# Minibinder mutations at the arginine-rich helix of SdhE

A single tryptophan sits among arginines on one helix of the target, the FAD assembly factor SdhE. Variants of a 66-residue minibinder were compared against this protein. All structures and outcomes were computed, so binding here means a model's assessment of the interface and not a measurement.

Target sequence: MQPEYSVDPTTDSSVKTHQSDPANRARLRWRARRGLLENDLILTRFLDAHEEELTDEEVDALTRLLDLADNPLMDLLLGRAEPEGEVDLPHVRALVARLRQA

Starting binder: SNYELEKIKQEIIKILEKNVKKDTDYEMYSKIFYYYKILRKKGYSKQDALNIMDDVTDVLLALKAQ

Computed backbone of the complex, before any changes:
Amino acid sequence: MQPEYSVDPTTDSSVKTHQSDPANRARLRWRARRGLLENDLILTRFLDAHEEELTDEEVDALTRLLDLADNPLMDLLLGRAEPEGEVDLPHVRALVARLRQA
Amino acid sequence: SNYELEKIKQEIIKILEKNVKKDTDYEMYSKIFYYYKILRKKGYSKQDALNIMDDVTDVLLALKAQ
Repeated sequence: MQPEYSVDPTTDSSVKTHQSDPANRARLRWRARRGLLENDLILTRFLDAHEEELTDEEVDALTRLLDLADNPLMDLLLGRAEPEGEVDLPHVRALVARLRQA
Repeated sequence: SNYELEKIKQEIIKILEKNVKKDTDYEMYSKIFYYYKILRKKGYSKQDALNIMDDVTDVLLALKAQ
């Protein structure tokens, strides 16, 4: 991952973002299908509603959450714990808040 | 090796393509993650397993669009 997503609304069509390639959406979808039902339902519902509008910053946040084990992720999604350690980042906290509203 | 990775990728594609047109998106993505976990249990690195299953996903999407 580049150190920072470019937020410059460059009009150059060569700019690569999460949304520039439909394959990136499918890759995010299969990574979100983890086999723990509660997580799968929450993530699927969120992506069905919002995936096409996610910014690269939000995708980075989700990718970091998807690196967690299933039970820690479930605790975050259900509001039983708050982000700690490697996922204690402002953009991750913002995405967790959005996921909890889904 | 690249040969072994390519062989495994093609085997997974062959298994999953059989039902790709009738699978819902949910069923397809669940199968893809299932094989990702199998690759990890067999000892493939996270990066190799992700690369393999990303390629599998690309092929399955192309077949599903036909």

Every mutation was made in the binder, and each design was compared with the parent sequence, meaning the best one up to that point.

## Binder helix 3 and position 26

Glutamine in place of both Tyr26, on helix 2, and Asp54, on helix 3, gave a predicted loss. The model could not reliably place either this design or the starting binder on the target, so no contacts explained the result.

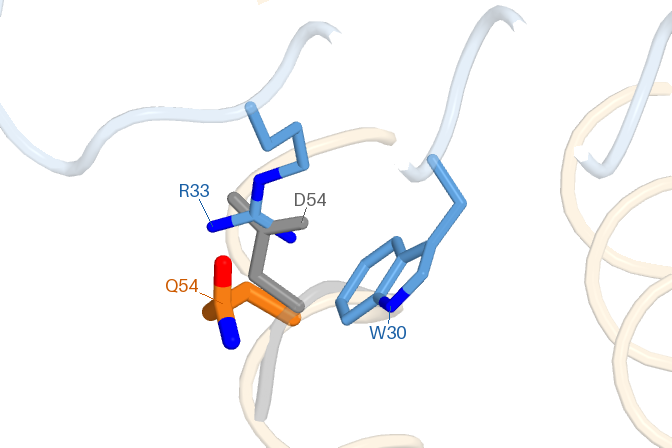
Glutamine in place of binder Asp54 near target Trp30 and Arg33, with the old side chain gray, the new one orange and target residues blue. Each close-up shows one of several predicted models, with close polar atoms joined by dashes; a bond that most other predictions lack is treated as absent in the text.

With phenylalanine in place of Leu50, on helix 3, predicted affinity fell. The larger, aromatic side chain left the binding mode unresolved, and leucine stayed.

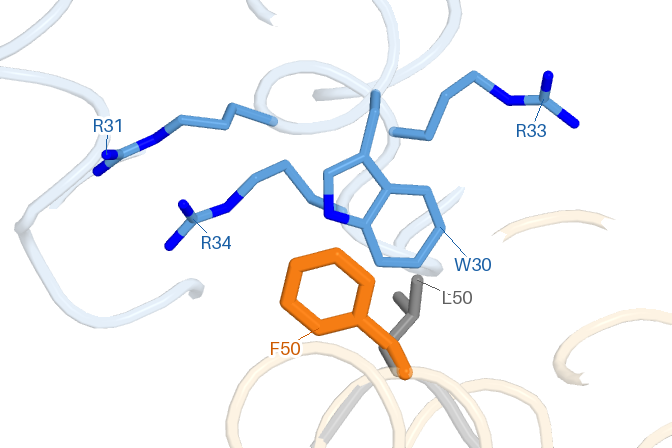
Phenylalanine in place of binder Leu50, with target Trp30, Arg31, Arg33 and Arg34.

Valine in place of both Leu50 and Met53 was predicted to diminish binding. This shortened two hydrophobic side chains a turn apart on helix 3. No dependable complex emerged, and the loss could not be assigned to either mutation.

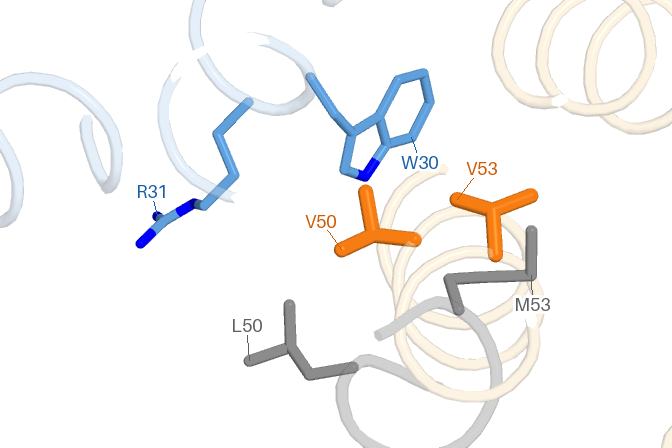
Valine in place of binder Leu50 and Met53, with target Trp30 and Arg31.

Glutamine in place of Asp58, farther along helix 3, made the design less likely to bind, by the model. A negative charge was removed, but with the binder's placement uncertain before and after, no lost interaction could be identified.

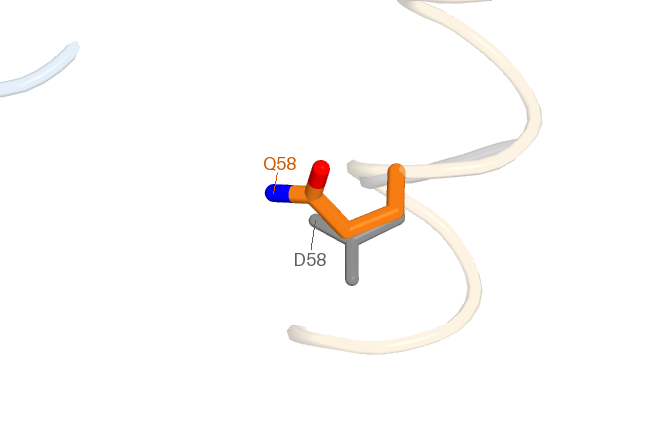
Glutamine in place of binder Asp58, with no target residue near enough to be drawn.

Isoleucine in place of Leu50 produced a large predicted gain. The model now settled on a definite complex, in which Ile50 lay against target Trp30. Isoleucine matches leucine in size but branches closer to the backbone, so shape probably mattered more than hydrophobicity alone. That reading also fitted the losses with bulkier phenylalanine and smaller valine, although valine had not been tried by itself. This design became the parent sequence.

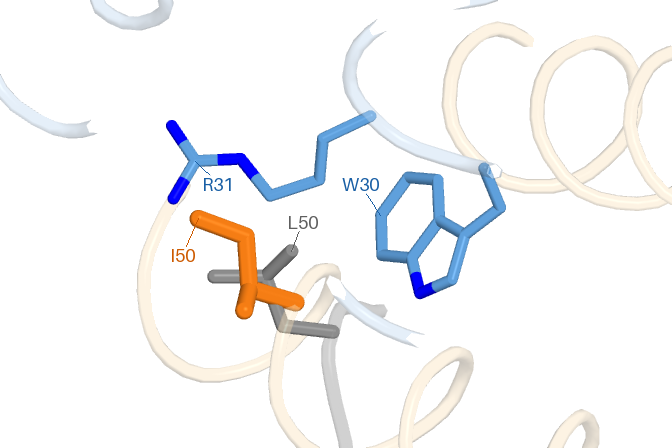
Isoleucine in place of binder Leu50, with target Trp30 and Arg31.

## Around target Trp30

Phenylalanine in place of Tyr36, on binder helix 2, left predicted affinity essentially unchanged. Both rings rested against target Trp30, suggesting that the tyrosine hydroxyl contributed little. The parent sequence kept its tyrosine.

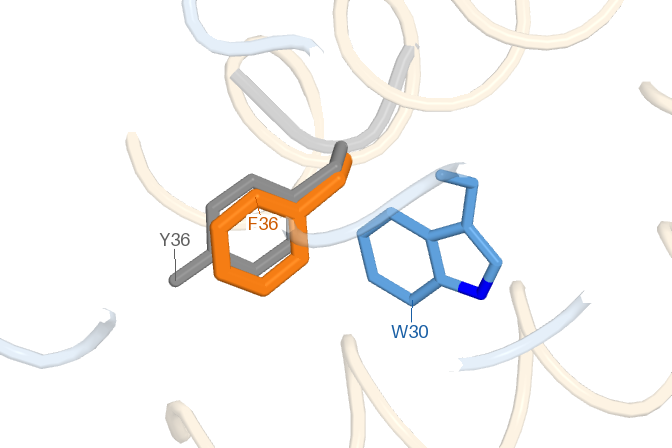
Phenylalanine in place of binder Tyr36, beside target Trp30.

With phenylalanine in place of Met53, predicted affinity fell sharply. The methionine had contacted target Trp30 from helix 3, whereas the variant had no well-defined binding mode. A flexible chain can mould itself to the indole of a tryptophan, and a rigid ring may not have fitted the same space.

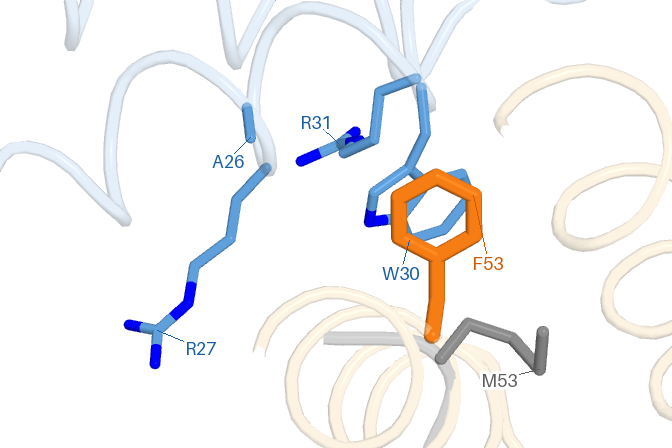
Phenylalanine in place of binder Met53, overlaid on the parent complex near target Ala26, Arg27, Trp30 and Arg31.

Glutamine in place of Tyr36 brought a large predicted loss. Tyrosine had leaned on target Trp30, and without it the model could no longer position the binder with confidence. A small polar amide was probably a poor substitute for the broad ring that tyrosine and phenylalanine share.

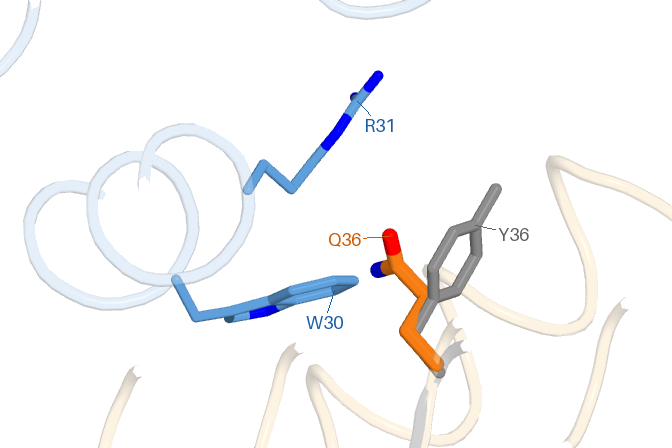
Glutamine in place of binder Tyr36, overlaid on the parent complex near target Trp30 and Arg31.

## Beside target Ala26 and Arg27

Valine in place of Leu61, toward the end of helix 3, was predicted to boost binding. Both side chains only grazed target Ala26, so the contacts did not account for the gain. Val61 joined Ile50 in the parent sequence.

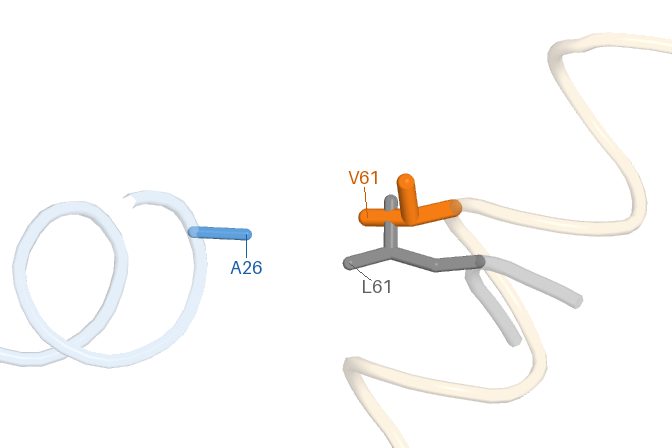
Valine in place of binder Leu61, beside target Ala26.

Threonine in place of Asp58 lowered predicted affinity. Aspartate had formed a salt bridge with target Arg27, while threonine made a hydrogen bond to the same residue. A neutral hydroxyl seemed unable to replace the attraction between opposite charges, in keeping with the earlier loss for glutamine. Asp58 was retained.

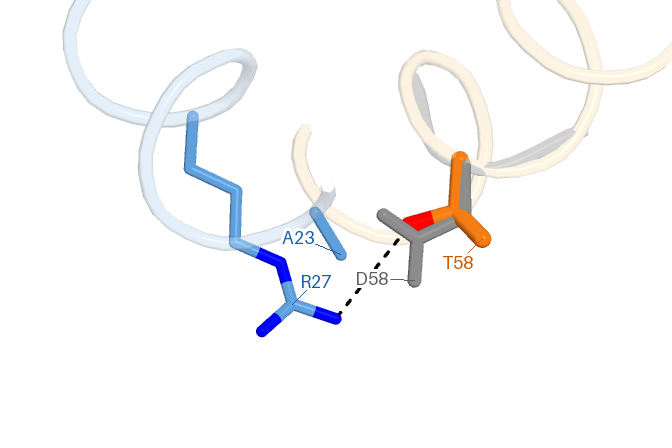
Threonine in place of binder Asp58, with target Ala23 and Arg27.

## Aromatic and acidic partners of the target helix

Methionine in place of Tyr36 made the design far less likely to bind, by the model. The parent's ring contact with target Trp30 gave way to an uncertain complex. Since phenylalanine had been tolerated and glutamine had not, this suggested that the position needed a flat ring as well as nonpolar surface.

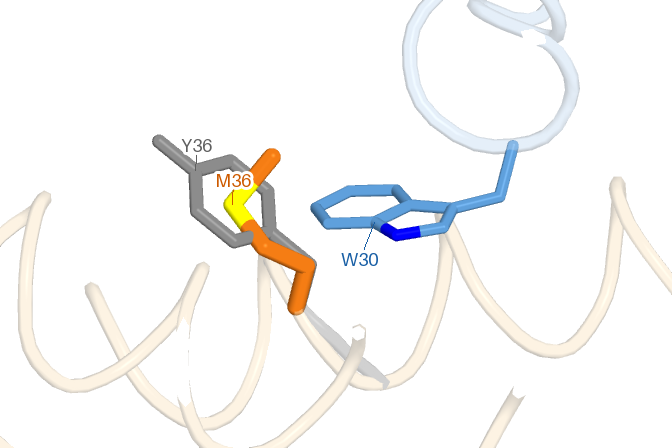
Methionine in place of binder Tyr36, overlaid on the parent complex beside target Trp30.

Tyrosine in place of Asp54, together with methionine in place of Asp58, caused a steep predicted loss. In the parent sequence, Asp54 lay against target Arg27 and hydrogen-bonded to target Trp30, while Asp58 paired with the charge of that arginine. The variant could not be placed reliably. Removing two acids beside an arginine was a plausible cause, as was the bulk of tyrosine, but their shares could not be separated.

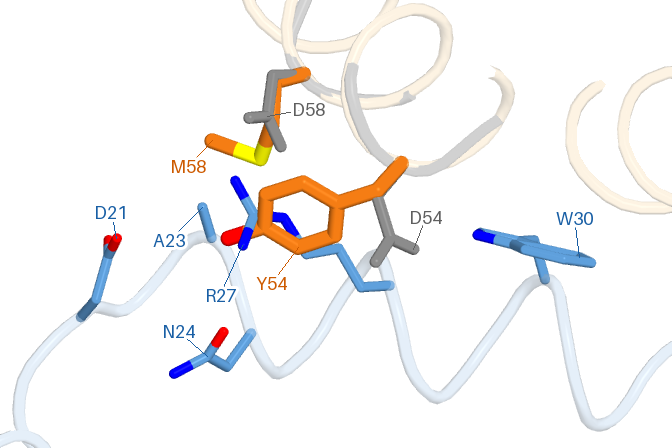
Tyrosine in place of binder Asp54 and methionine in place of Asp58, overlaid on the parent complex near target Asn24, Arg27 and Trp30.

## Binder helix 2 and the loop before it

With glutamate in place of Asp23 and aspartate in place of Tyr26, predicted affinity rose. Position 23, in the loop, made no consistent target contact in either form. Tyr26 had touched target Arg33 and hydrogen-bonded to it, and Asp26 kept the contact without the bond. Elsewhere, binder Phe33 gained a contact with target Arg31.

Extra negative charge may have suited this arginine-rich surface, although no salt bridge appeared for Asp26. Neither mutation was tested alone, and both were carried forward.

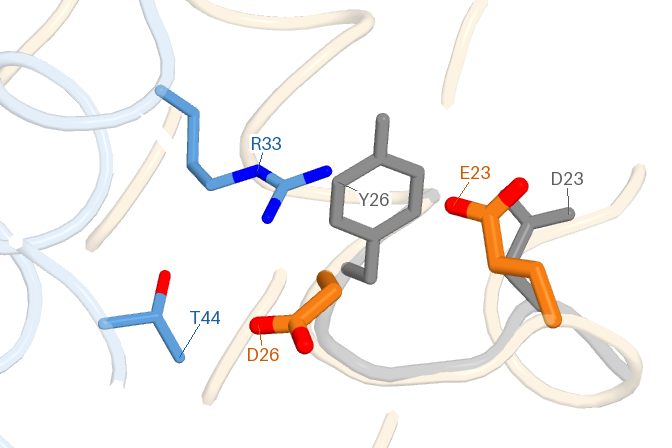
Glutamate in place of binder Asp23 and aspartate in place of Tyr26, with target Arg33 and Thr44.

Glutamate in place of Phe33, combined with tryptophan in place of Thr57, was predicted to diminish binding greatly. Binder Phe33 had nestled against target Trp30, Arg31, Arg33 and Arg34, while Thr57, on helix 3, had met target Ala26 and Trp30. No clear binding mode remained. An acid might seem a natural partner for arginines, but their flat charged groups and aliphatic stems also sit well against aromatic rings. The loss could have come from removing that ring, crowding position 57, or both.

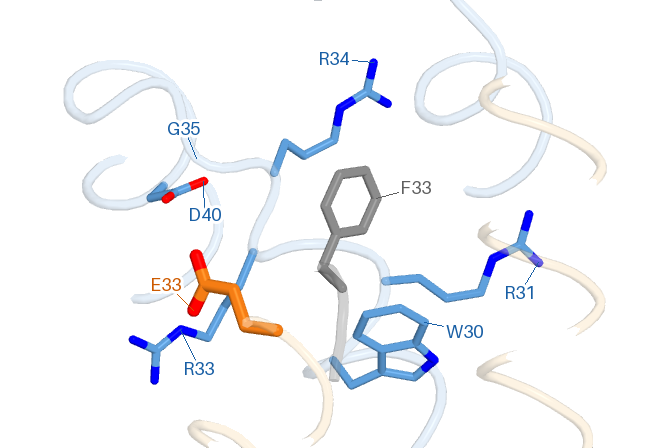
Glutamate in place of binder Phe33, with target Trp30, Arg31, Arg33 and Arg34.

Arginine in place of Ile32, paired with tryptophan in place of Tyr36, led to a large predicted loss. Both original residues had bordered target Trp30, and the variant's position on the target was uncertain. One mutation brought positive charge toward an already basic patch and the other enlarged a ring at the interface, so either could have been responsible.

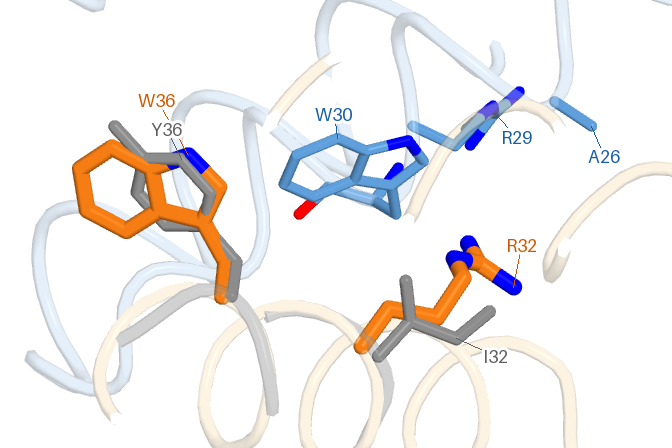
Arginine in place of binder Ile32 and tryptophan in place of Tyr36, overlaid on the parent complex near target Ala26, Arg29 and Trp30.

Tryptophan in place of Ile32 sent predicted affinity far down. Isoleucine had sat against target Trp30, but its replacement yielded no trustworthy complex. Both substitutes tried here were much larger than isoleucine, which suggested that there was room only for a compact side chain.

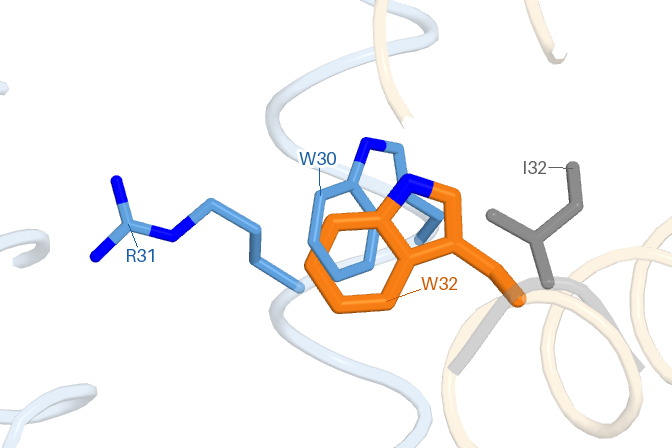
Tryptophan in place of binder Ile32, overlaid on the parent complex near target Trp30 and Arg31.

## The whole interface

The best design carried glutamate in place of Asp23, aspartate in place of Tyr26, isoleucine in place of Leu50 and valine in place of Leu61. It showed a large predicted gain over the starting binder, and its interface was modelled with confidence.

Best sequence: SNYELEKIKQEIIKILEKNVKKETDDEMYSKIFYYYKILRKKGYSKQDAINIMDDVTDVLVALKAQ

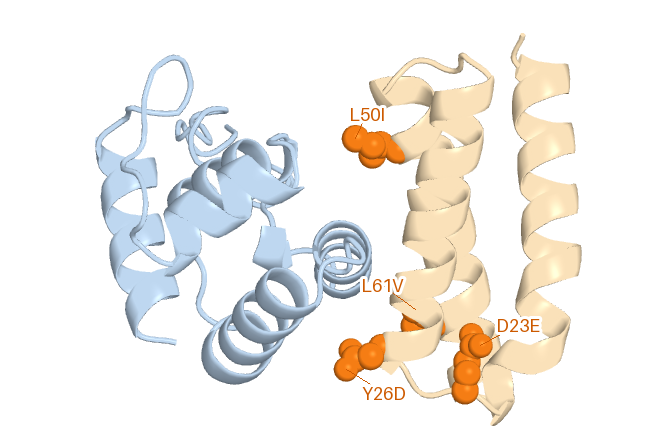
The whole final complex, with the target pale blue, the binder pale orange and side chains that differ from the start as orange spheres.

The predictions favored a closely fitted, mostly hydrophobic pocket around target Trp30. Binder helix 2 supplied Tyr29, Ile32, Phe33 and Tyr36, and helix 3 supplied Ile50, Met53 and Thr57. Single mutations pointed to isoleucine at 50, flexible methionine at 53, a compact residue at 32, and tyrosine or phenylalanine at 36. Support for Phe33 and Thr57 came only from their contacts and a paired mutation.

Around that pocket, the model favored acidic partners for the target's arginines, with binder Asp54 and Asp58 at target Arg27, and binder Asp26, introduced alongside Glu23, at target Arg33. Valine was preferred to leucine at binder position 61. Binder Ser30 also hydrogen-bonded to target Arg33, and binder Lys46 formed a salt bridge with target Asp67, though these two binder residues, like Tyr29, were never varied.

The changes to avoid, by these predictions, were bulkier side chains around target Trp30, loss of the ring at binder position 36, and removal of the negative charge facing target Arg27.